Target, a DUF1801 domain-containing protein from Microbacterium (possibly a single domain of it): MPSDTTVDEALDRATGPRHDEVNDLLELFQDVTQQPPVVWADRIVGFGQYEYAYDSGREGIAPEIAFSSGATHTLYLVEGFADRWPDLLDRLGPHRTSIACLYLTRLSTVDRDVLREILERSLAAVRDGREANR

Starting nanobody, numbered sequentially rather than by an antibody scheme: QVQLQESGGGLVQAGGSLRLSCAASGSNVEIAVMDWDRQAPGKQRELVATINMFLQISYADSVKGRFTISRDNAKNTVYLQMNSLKPEDTAVYYCNAHLNLLSSDEDVYWGQGTQVTVSS

Predicted structure:
Amino acid sequence: MPSDTTVDEALDRATGPRHDEVNDLLELFQDVTQQPPVVWADRIVGFGQYEYAYDSGREGIAPEIAFSSGATHTLYLVEGFADRWPDLLDRLGPHRTSIACLYLTRLSTVDRDVLREILERSLAAVRDGREANR
Amino acid sequence: QVQLQESGGGLVQAGGSLRLSCAASGSNVEIAVMDWDRQAPGKQRELVATINMFLQISYADSVKGRFTISRDNAKNTVYLQMNSLKPEDTAVYYCNAHLNLLSSDEDVYWGQGTQVTVSS
């Protein structure tokens, strides 16, 4: 479940120039989701909430999108986002990916409008996935 | 491909403690939902505890207050601290990983299991 850690405490984990970028991320994610920030795992700032379930009947909850900031910014997005939108990623600027995370060394080096589009599509995919699985 | 390796099982007296570990390696283990299940002889496998990458946790009622699941994402390792053990906790304990939060159990991986035996 969500943590007792405050948003300010979670954002204070950012190091170096990322400390100056965390409020921009906070505003962007809040604006995209229209949801308040909630801290998970003492460090992850999540927005929205959804339930997931496996066919075995096992269930849990997760934020719809989230970020954490430390020595990098880690953005928690829909599974498979990089395969879904490779053209957006090609235009984004310096980054690394895993199946569900987008890693940015600096926010200042990426295209903010492209990033917003990625977040909007990721959020829509999560919300549509819940709708389709009803 | 995901590989899961359990360790830490063994024989212990009732009232004692054990700490199980599950080391995960392979693609996408950092986002996996990790579970501990157990299966006693002649019984169906049951969920004991679950933890996701956001540290959302739940427990079976039979172990609440006695067992604690935790996760070290830097090491991709999940732990089960088992305190106040009872003979009815005797089982093979399995770690498993689910890699997809939004859909089916298609990407479910299981360890080989580790035996826990609690003597009276």
């Amino acid at each position: 479940m969500p943590s007792d850690t405050t948003v300010d405490e979670a954002l204070d984990r950012a190091t170096g120039p990322r400390h100056d970028e965390v409020n921009d991320l906070l505003e962007l994610f809040q604006d995209v989701t229209q949801q308040p920030p909630v801290v998970w795992a003492d460090r992850i700032v999540g927005f929205g909430q959804y339930e997931y379930a496996y066919d075995s009947g096992r269930e849990g909850i997760a934020p719809e999108i989230a970020f954490s900031s430390g020595a990098t910014h880690t953005l928690y997005l829909v599974e498979g986002f990089a395969d879904r939108w490779p053209d957006l990623l090609d235009r984004l600027g310096p980054h690394r990916t895993s199946i569900a995370c987008l890693y940015l060394t600096r926010l200042s080096t990426v295209d903010r409008d492209v990033l917003r589009e990625i977040l909007e599509r990721s959020l829509a995919a999560v919300r549509d996935g819940r709708e389709a699985n009803r | 491909q995901v590989q899961l390796q359990e360790s830490g099982g063994g024989l212990v007296q009732a009232g004692g403690s054990l700490r199980l570990s599950c080391a995960a390696s392979g693609s996408n283990v950092e986002i996996a939902v990790m579970d501990w299940d157990r299966q006693a002889p002649g019984k169906q496998r049951e969920l004991v505890a679950t933890i996701n990458m956001f540290l959302q946790i739940s427990y079976a009622d039979s172990v609440k207050g006695r067992f604690t699941i935790s996760r070290d994402n830097a090491k991709n390792t999940v732990y089960l601290q088992m305190n106040s053990l009872k003979p009815e906790d005797t089982a093979v304990y399995y770690c498993n990983a689910h890699l997809n939060l939004l859909s089916s159990d298609e990407d479910v991986y299981w360890g080989q299991g580790t035996q826990v035996t609690v003597s009276s």

The site centered on target strands carrying Trp40, Ile44, Tyr50, Tyr52, Tyr54, Arg58, Ile61 and Tyr76, with loops and helices around them. Initially, the binder's CDR1 lay against target Ile99, CDR2 reached Trp40 and Ile61, and CDR3 covered Tyr50, Tyr52 and Tyr54. All structures and binding outcomes here were predicted from models of the interface, not measured. Each candidate was compared with the parent, the best design up to that point.

The first candidate, Ser58Asn in CDR2, was a better predicted binder. Serine had no persistent partner, whereas asparagine hydrogen-bonded to the backbone of target Glu59, probably helped by its longer reach. Binder Asn100 also gained contact with target Glu79. This candidate became the parent.

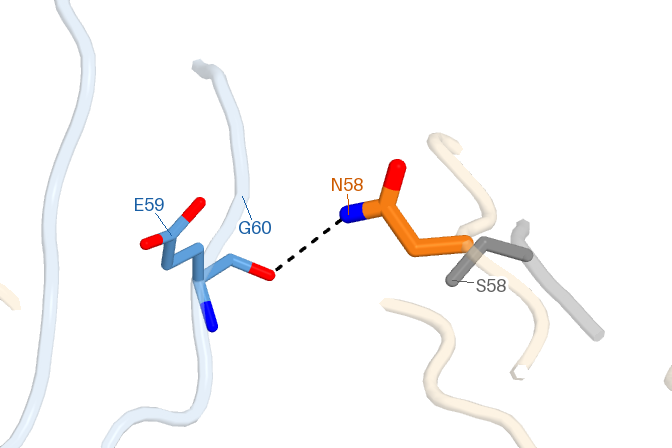
Ser58Asn near target Glu59 and Gly60, with the old side chain gray, the new one orange and target residues blue. The close-ups each come from a single predicted structure, whose polar contacts are dashed; the text goes by what most predictions agree on, which may be fewer bonds.

Asn28Tyr in CDR1 with Leu102Val in CDR3 decreased predicted affinity. Tyrosine preserved the contact with target Ile99, but the shorter valine lost leucine's hold on target Tyr50 and Val126. Binder Ile31 also left Ile99, while binder Glu30 gained a hydrogen bond to target Ser98. Reduced nonpolar contact may have contributed, although neither substitution was isolated.

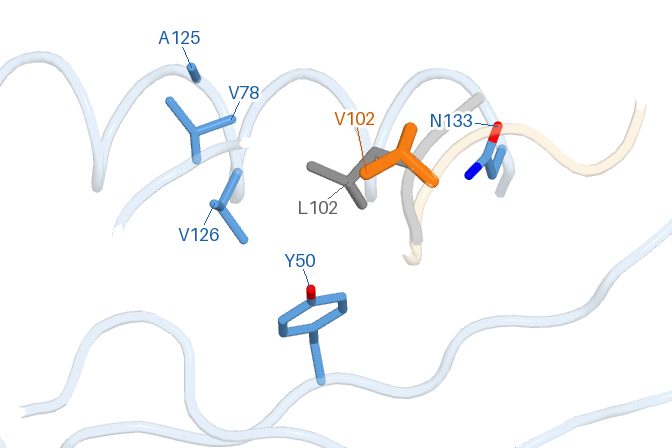
Leu102Val near target Tyr50, Val126 and Asn133.

Val29Asp in CDR1 with Gln56Ser in CDR2 was favored by the calculation. Aspartate touched target Ser98, where valine had lacked a steady partner. Serine gave up target Gly60 but kept glutamine's contact and backbone hydrogen bond with target Ile61. Around target Arg58, binder Val33 gained a contact and binder His98 a hydrogen bond, while binder Asp35 lost its salt bridge. Both substitutions were carried forward, their separate contributions unknown.

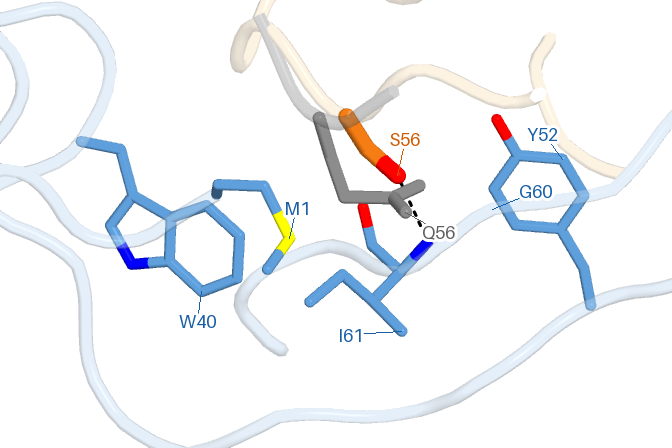
Gln56Ser near target Met1, Gly60 and Ile61.

Asp29Glu with Asn52Leu in CDR2 sharply decreased predicted affinity. The complex could not be modeled reliably. In the parent, binder Asn52 hydrogen-bonded to target Tyr52 and the Ile61 backbone. Leucine's side chain cannot do this, a plausible cause, although lengthening the acid beside target Ser98 may also have mattered.

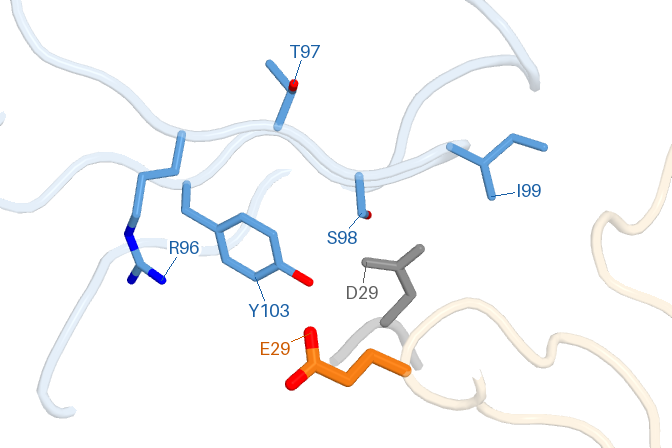
Asp29Glu with target Ser98, Ile99 and Tyr103.

Leu55Gly in CDR2 with Leu102Arg left predicted affinity essentially unchanged, and the parent was retained. Glycine only grazed target Met1 and Ala41, previously engaged through a backbone hydrogen bond and nonpolar contact, respectively. Arginine lay against target Tyr54, replacing leucine's Tyr50 contact and backbone bond to Tyr54. Binder Glu30 gained contact with target Tyr76, so gains may have offset losses.

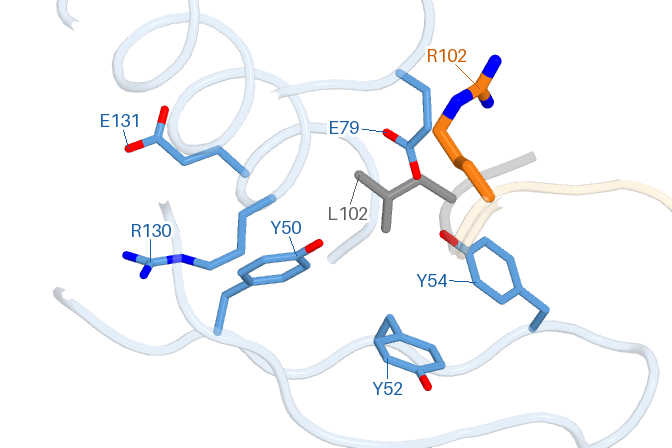
Leu102Arg near target Tyr50, Tyr54 and Glu79.

Ser56Arg was predicted to destabilize the complex greatly. Arginine touched target Trp40 and Ile61 but lost serine's hydrogen bond to the Ile61 backbone. The backbone bond between binder Phe54 and target Met1 also disappeared, suggesting that the long, charged side chain disturbed the seating of CDR2.

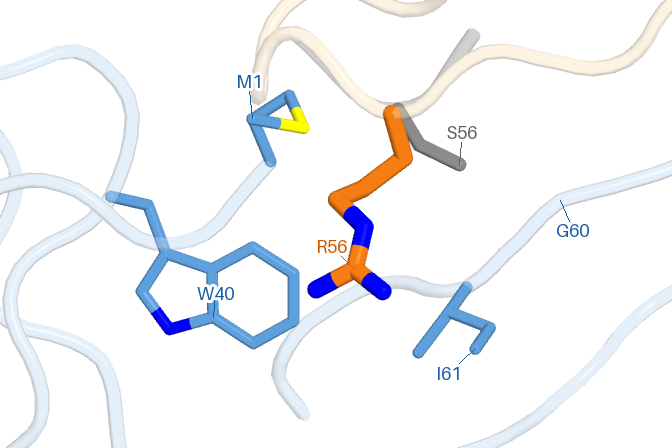
Ser56Arg near target Met1, Trp40 and Ile61.

Met53Ile in CDR2 with Ser103Arg in CDR3 increased predicted affinity. Isoleucine only brushed target Tyr76, against which methionine had rested. The backbone hydrogen bond from binder position 103 moved from target Tyr54 to Glu79, although arginine approached the like charge of target Arg84. The benefit may have arisen in CDR1, where Asp29 now touched target Ile99 and bonded to its backbone, and Glu30 bonded to target Tyr103. The pair entered the parent together.

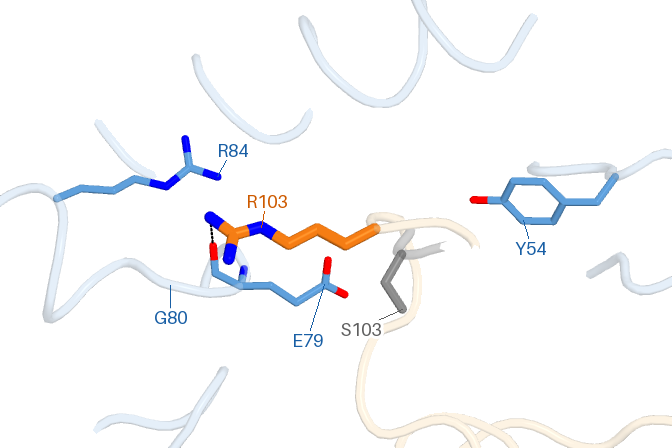
Ser103Arg near target Tyr54, Glu79 and Arg84.

The candidate carrying Asp29Phe and Arg103Glu was a poorer predicted binder. Phenylalanine kept target Ser98 but lost Ile99, whose backbone it could not engage with a polar side chain. Glutamate left target Glu79 for Tyr54, a hydrogen bond to target Ser56 and a salt bridge with target Arg58. These gains apparently did not offset the losses, which included binder Glu30's bond to target Tyr103 and binder Leu102's contact with target Tyr50.

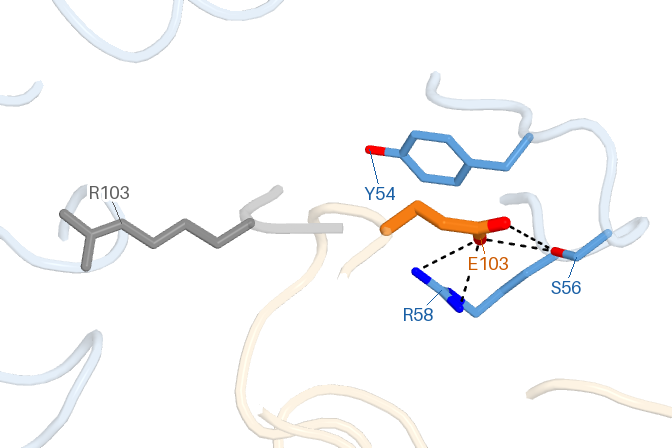
Arg103Glu near target Tyr54, Ser56 and Arg58, with the old binder superimposed on the new pose.

Asn52Phe with Asn100Glu in CDR3 was strongly disfavored by the calculation. No dependable binding arrangement emerged. Phenylalanine removed the amide that bonded to target Tyr52 and Ile61, while glutamate put a negative charge at a position that had touched target Glu79. Either could have been responsible.

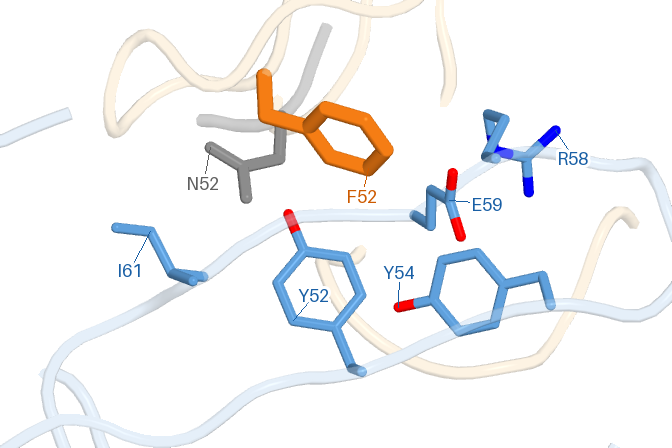
Asn52Phe with target Tyr52, Arg58 and Ile61.

Predicted affinity decreased with Glu30Gln in CDR1 and Leu101Trp in CDR3. Neutral glutamine, a weaker acceptor than glutamate, lost the hydrogen bond to target Tyr103, and binder Asp29 lost its bond to target Ile99. Tryptophan preserved the backbone bonds to target Tyr54 and Glu79 but, despite its size, not leucine's contact with target Tyr52.

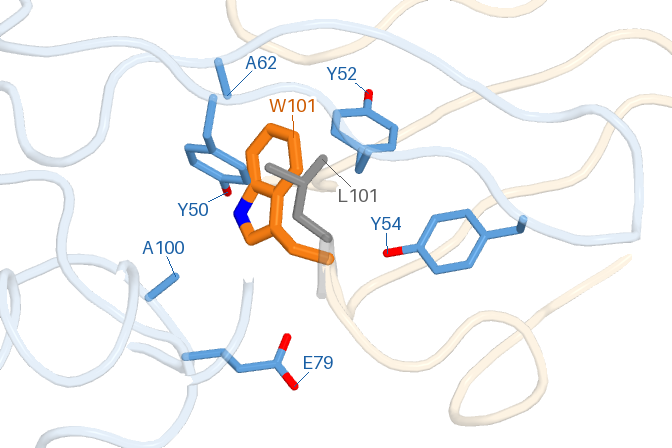
Leu101Trp near target Tyr52, Tyr54 and Glu79.

Val33Ile in CDR1 was neutral in the calculation and was not adopted. Isoleucine retained contact with target Arg58 and additionally reached target Tyr52, suggesting room for an extra carbon but little benefit from it.

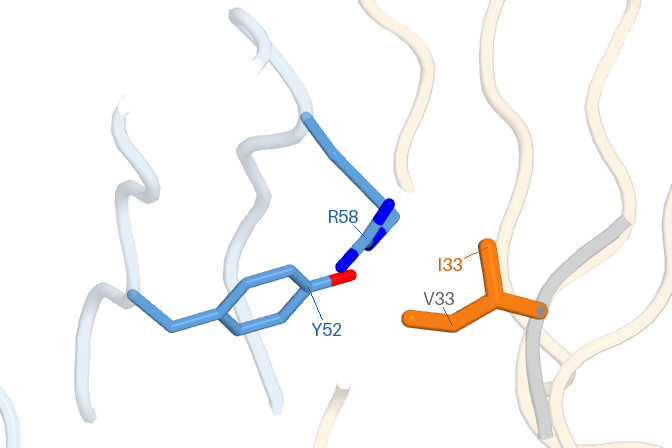
Val33Ile near target Tyr52 and Arg58.

Leu102Phe was predicted to destabilize the complex. The ring contacted target Tyr50 and Glu79, but the backbone hydrogen bonds to target Tyr54, Glu79 and Asn133 were lost, as were the CDR1 bonds to target Ile99 and Tyr103. The rigid ring may have shifted the binder enough to affect both loops.

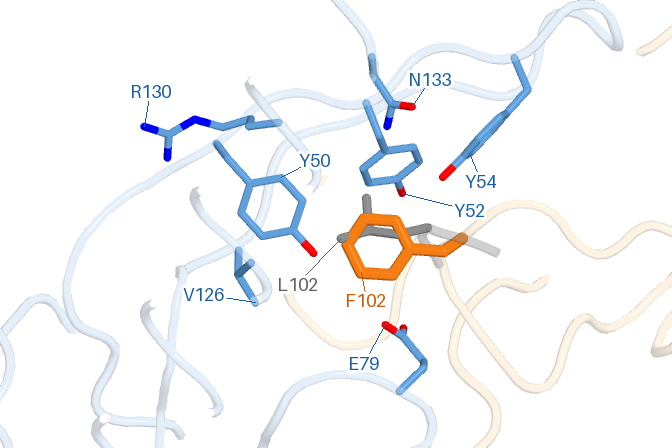
Leu102Phe near target Tyr50, Glu79 and Asn133.

Asn28Phe with Ser56Leu gave a much poorer predicted binder. Asparagine had only skimmed target Ser98, and phenylalanine found no stable partner. Leucine touched target Met1, Gly60 and Ile61 but lacked serine's bond to the Ile61 backbone. Despite new contacts from binder Glu30 and Val33, binder Asp29 left target Ile99 and binder Asn58 left target Glu59. The parallel with Ser56Arg pointed to the missing Ile61 bond, without excluding an effect of position 28.

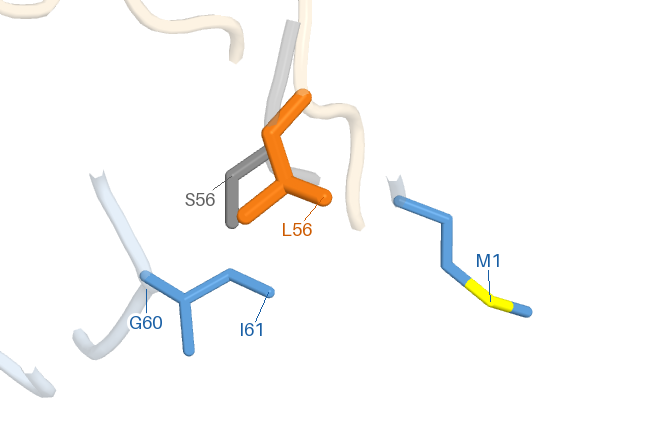
Ser56Leu near target Met1, Gly60 and Ile61.

Ile53Glu with Ser104Ala in CDR3 made no appreciable difference to predicted affinity, so the parent stood. Glutamate lay against target Tyr76, which isoleucine had scarcely reached, and alanine touched target Tyr54 just as serine had. Both positions appeared tolerant.

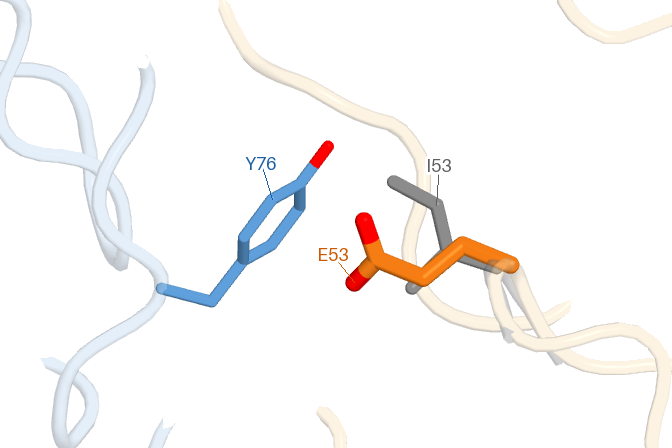
Ile53Glu beside target Tyr76.

Phe54Met in CDR2 with Asp107Trp in CDR3 greatly decreased predicted affinity. Methionine kept the backbone bond to target Met1 and the contacts with target Trp40, Ile44, Ala62, Pro63 and Tyr76. Tryptophan settled against target Ile99, which aspartate had hardly touched, while binder Asp29 and Glu30 lost their bonds to Ile99 and target Tyr103. Tryptophan may have displaced CDR1, or methionine may have filled the pocket less well; the contacts did not fully explain so large a decline.

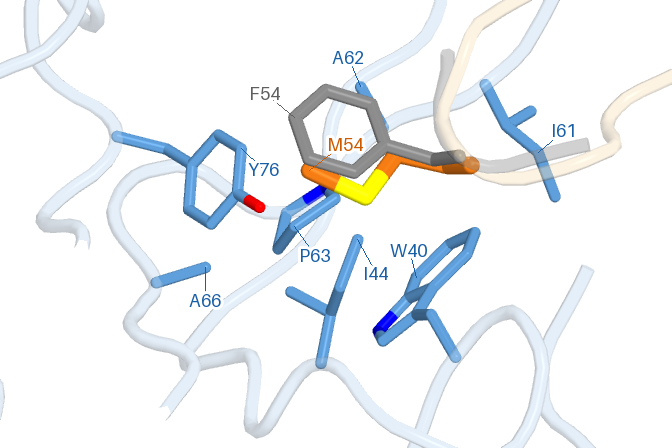
Phe54Met among target Trp40, Ile44, Ala62, Pro63 and Tyr76.

The best design overall carried Val29Asp, Met53Ile, Gln56Ser, Ser58Asn and Ser103Arg. It was a far better predicted binder than the starting nanobody, with a confidently modeled interface.

Final sequence: QVQLQESGGGLVQAGGSLRLSCAASGSNDEIAVMDWDRQAPGKQRELVATINIFLSINYADSVKGRFTISRDNAKNTVYLQMNSLKPEDTAVYYCNAHLNLLRSDEDVYWGQGTQVTVSS

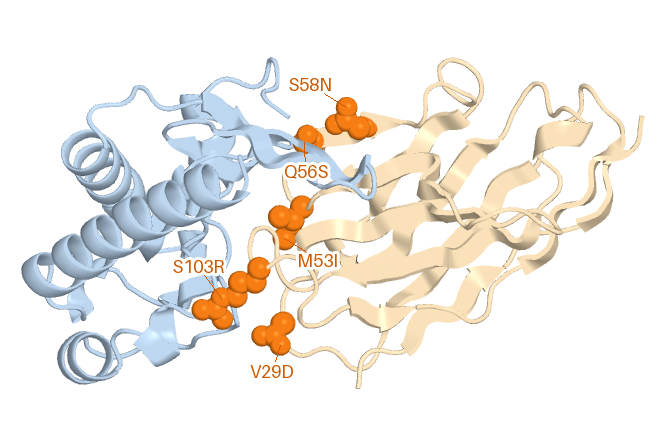
The final complex, with the target pale blue, the binder pale orange and side chains differing from the start as orange spheres.

Against this target, the predictions favored small polar CDR2 side chains that engaged exposed backbone: binder Asn52 and Ser56 at target Ile61, and binder Asn58 at target Glu59. Binder Phe54 occupied the hydrophobic pocket around target Trp40 and Tyr76. The preferred CDR1 used acidic Asp29 and Glu30 to bond to target Ile99 and Tyr103. In CDR3, Leu101 and Leu102 met target Tyr52 and Tyr50, respectively, and joined Arg103 in backbone bonds to target Glu79. Binder positions 33, 53 and 104 tolerated the alternatives tried.

The calculations argued against side chains that lost the Ile61 bond at binder position 56 and against phenylalanine at 102. Nonpolar residues at 52 and tryptophan at 101 or 107 were also disfavored, though only in paired substitutions. Overall, the models favored preserving the hydrogen bonds of all three loops over adding bulk or a salt bridge at their expense.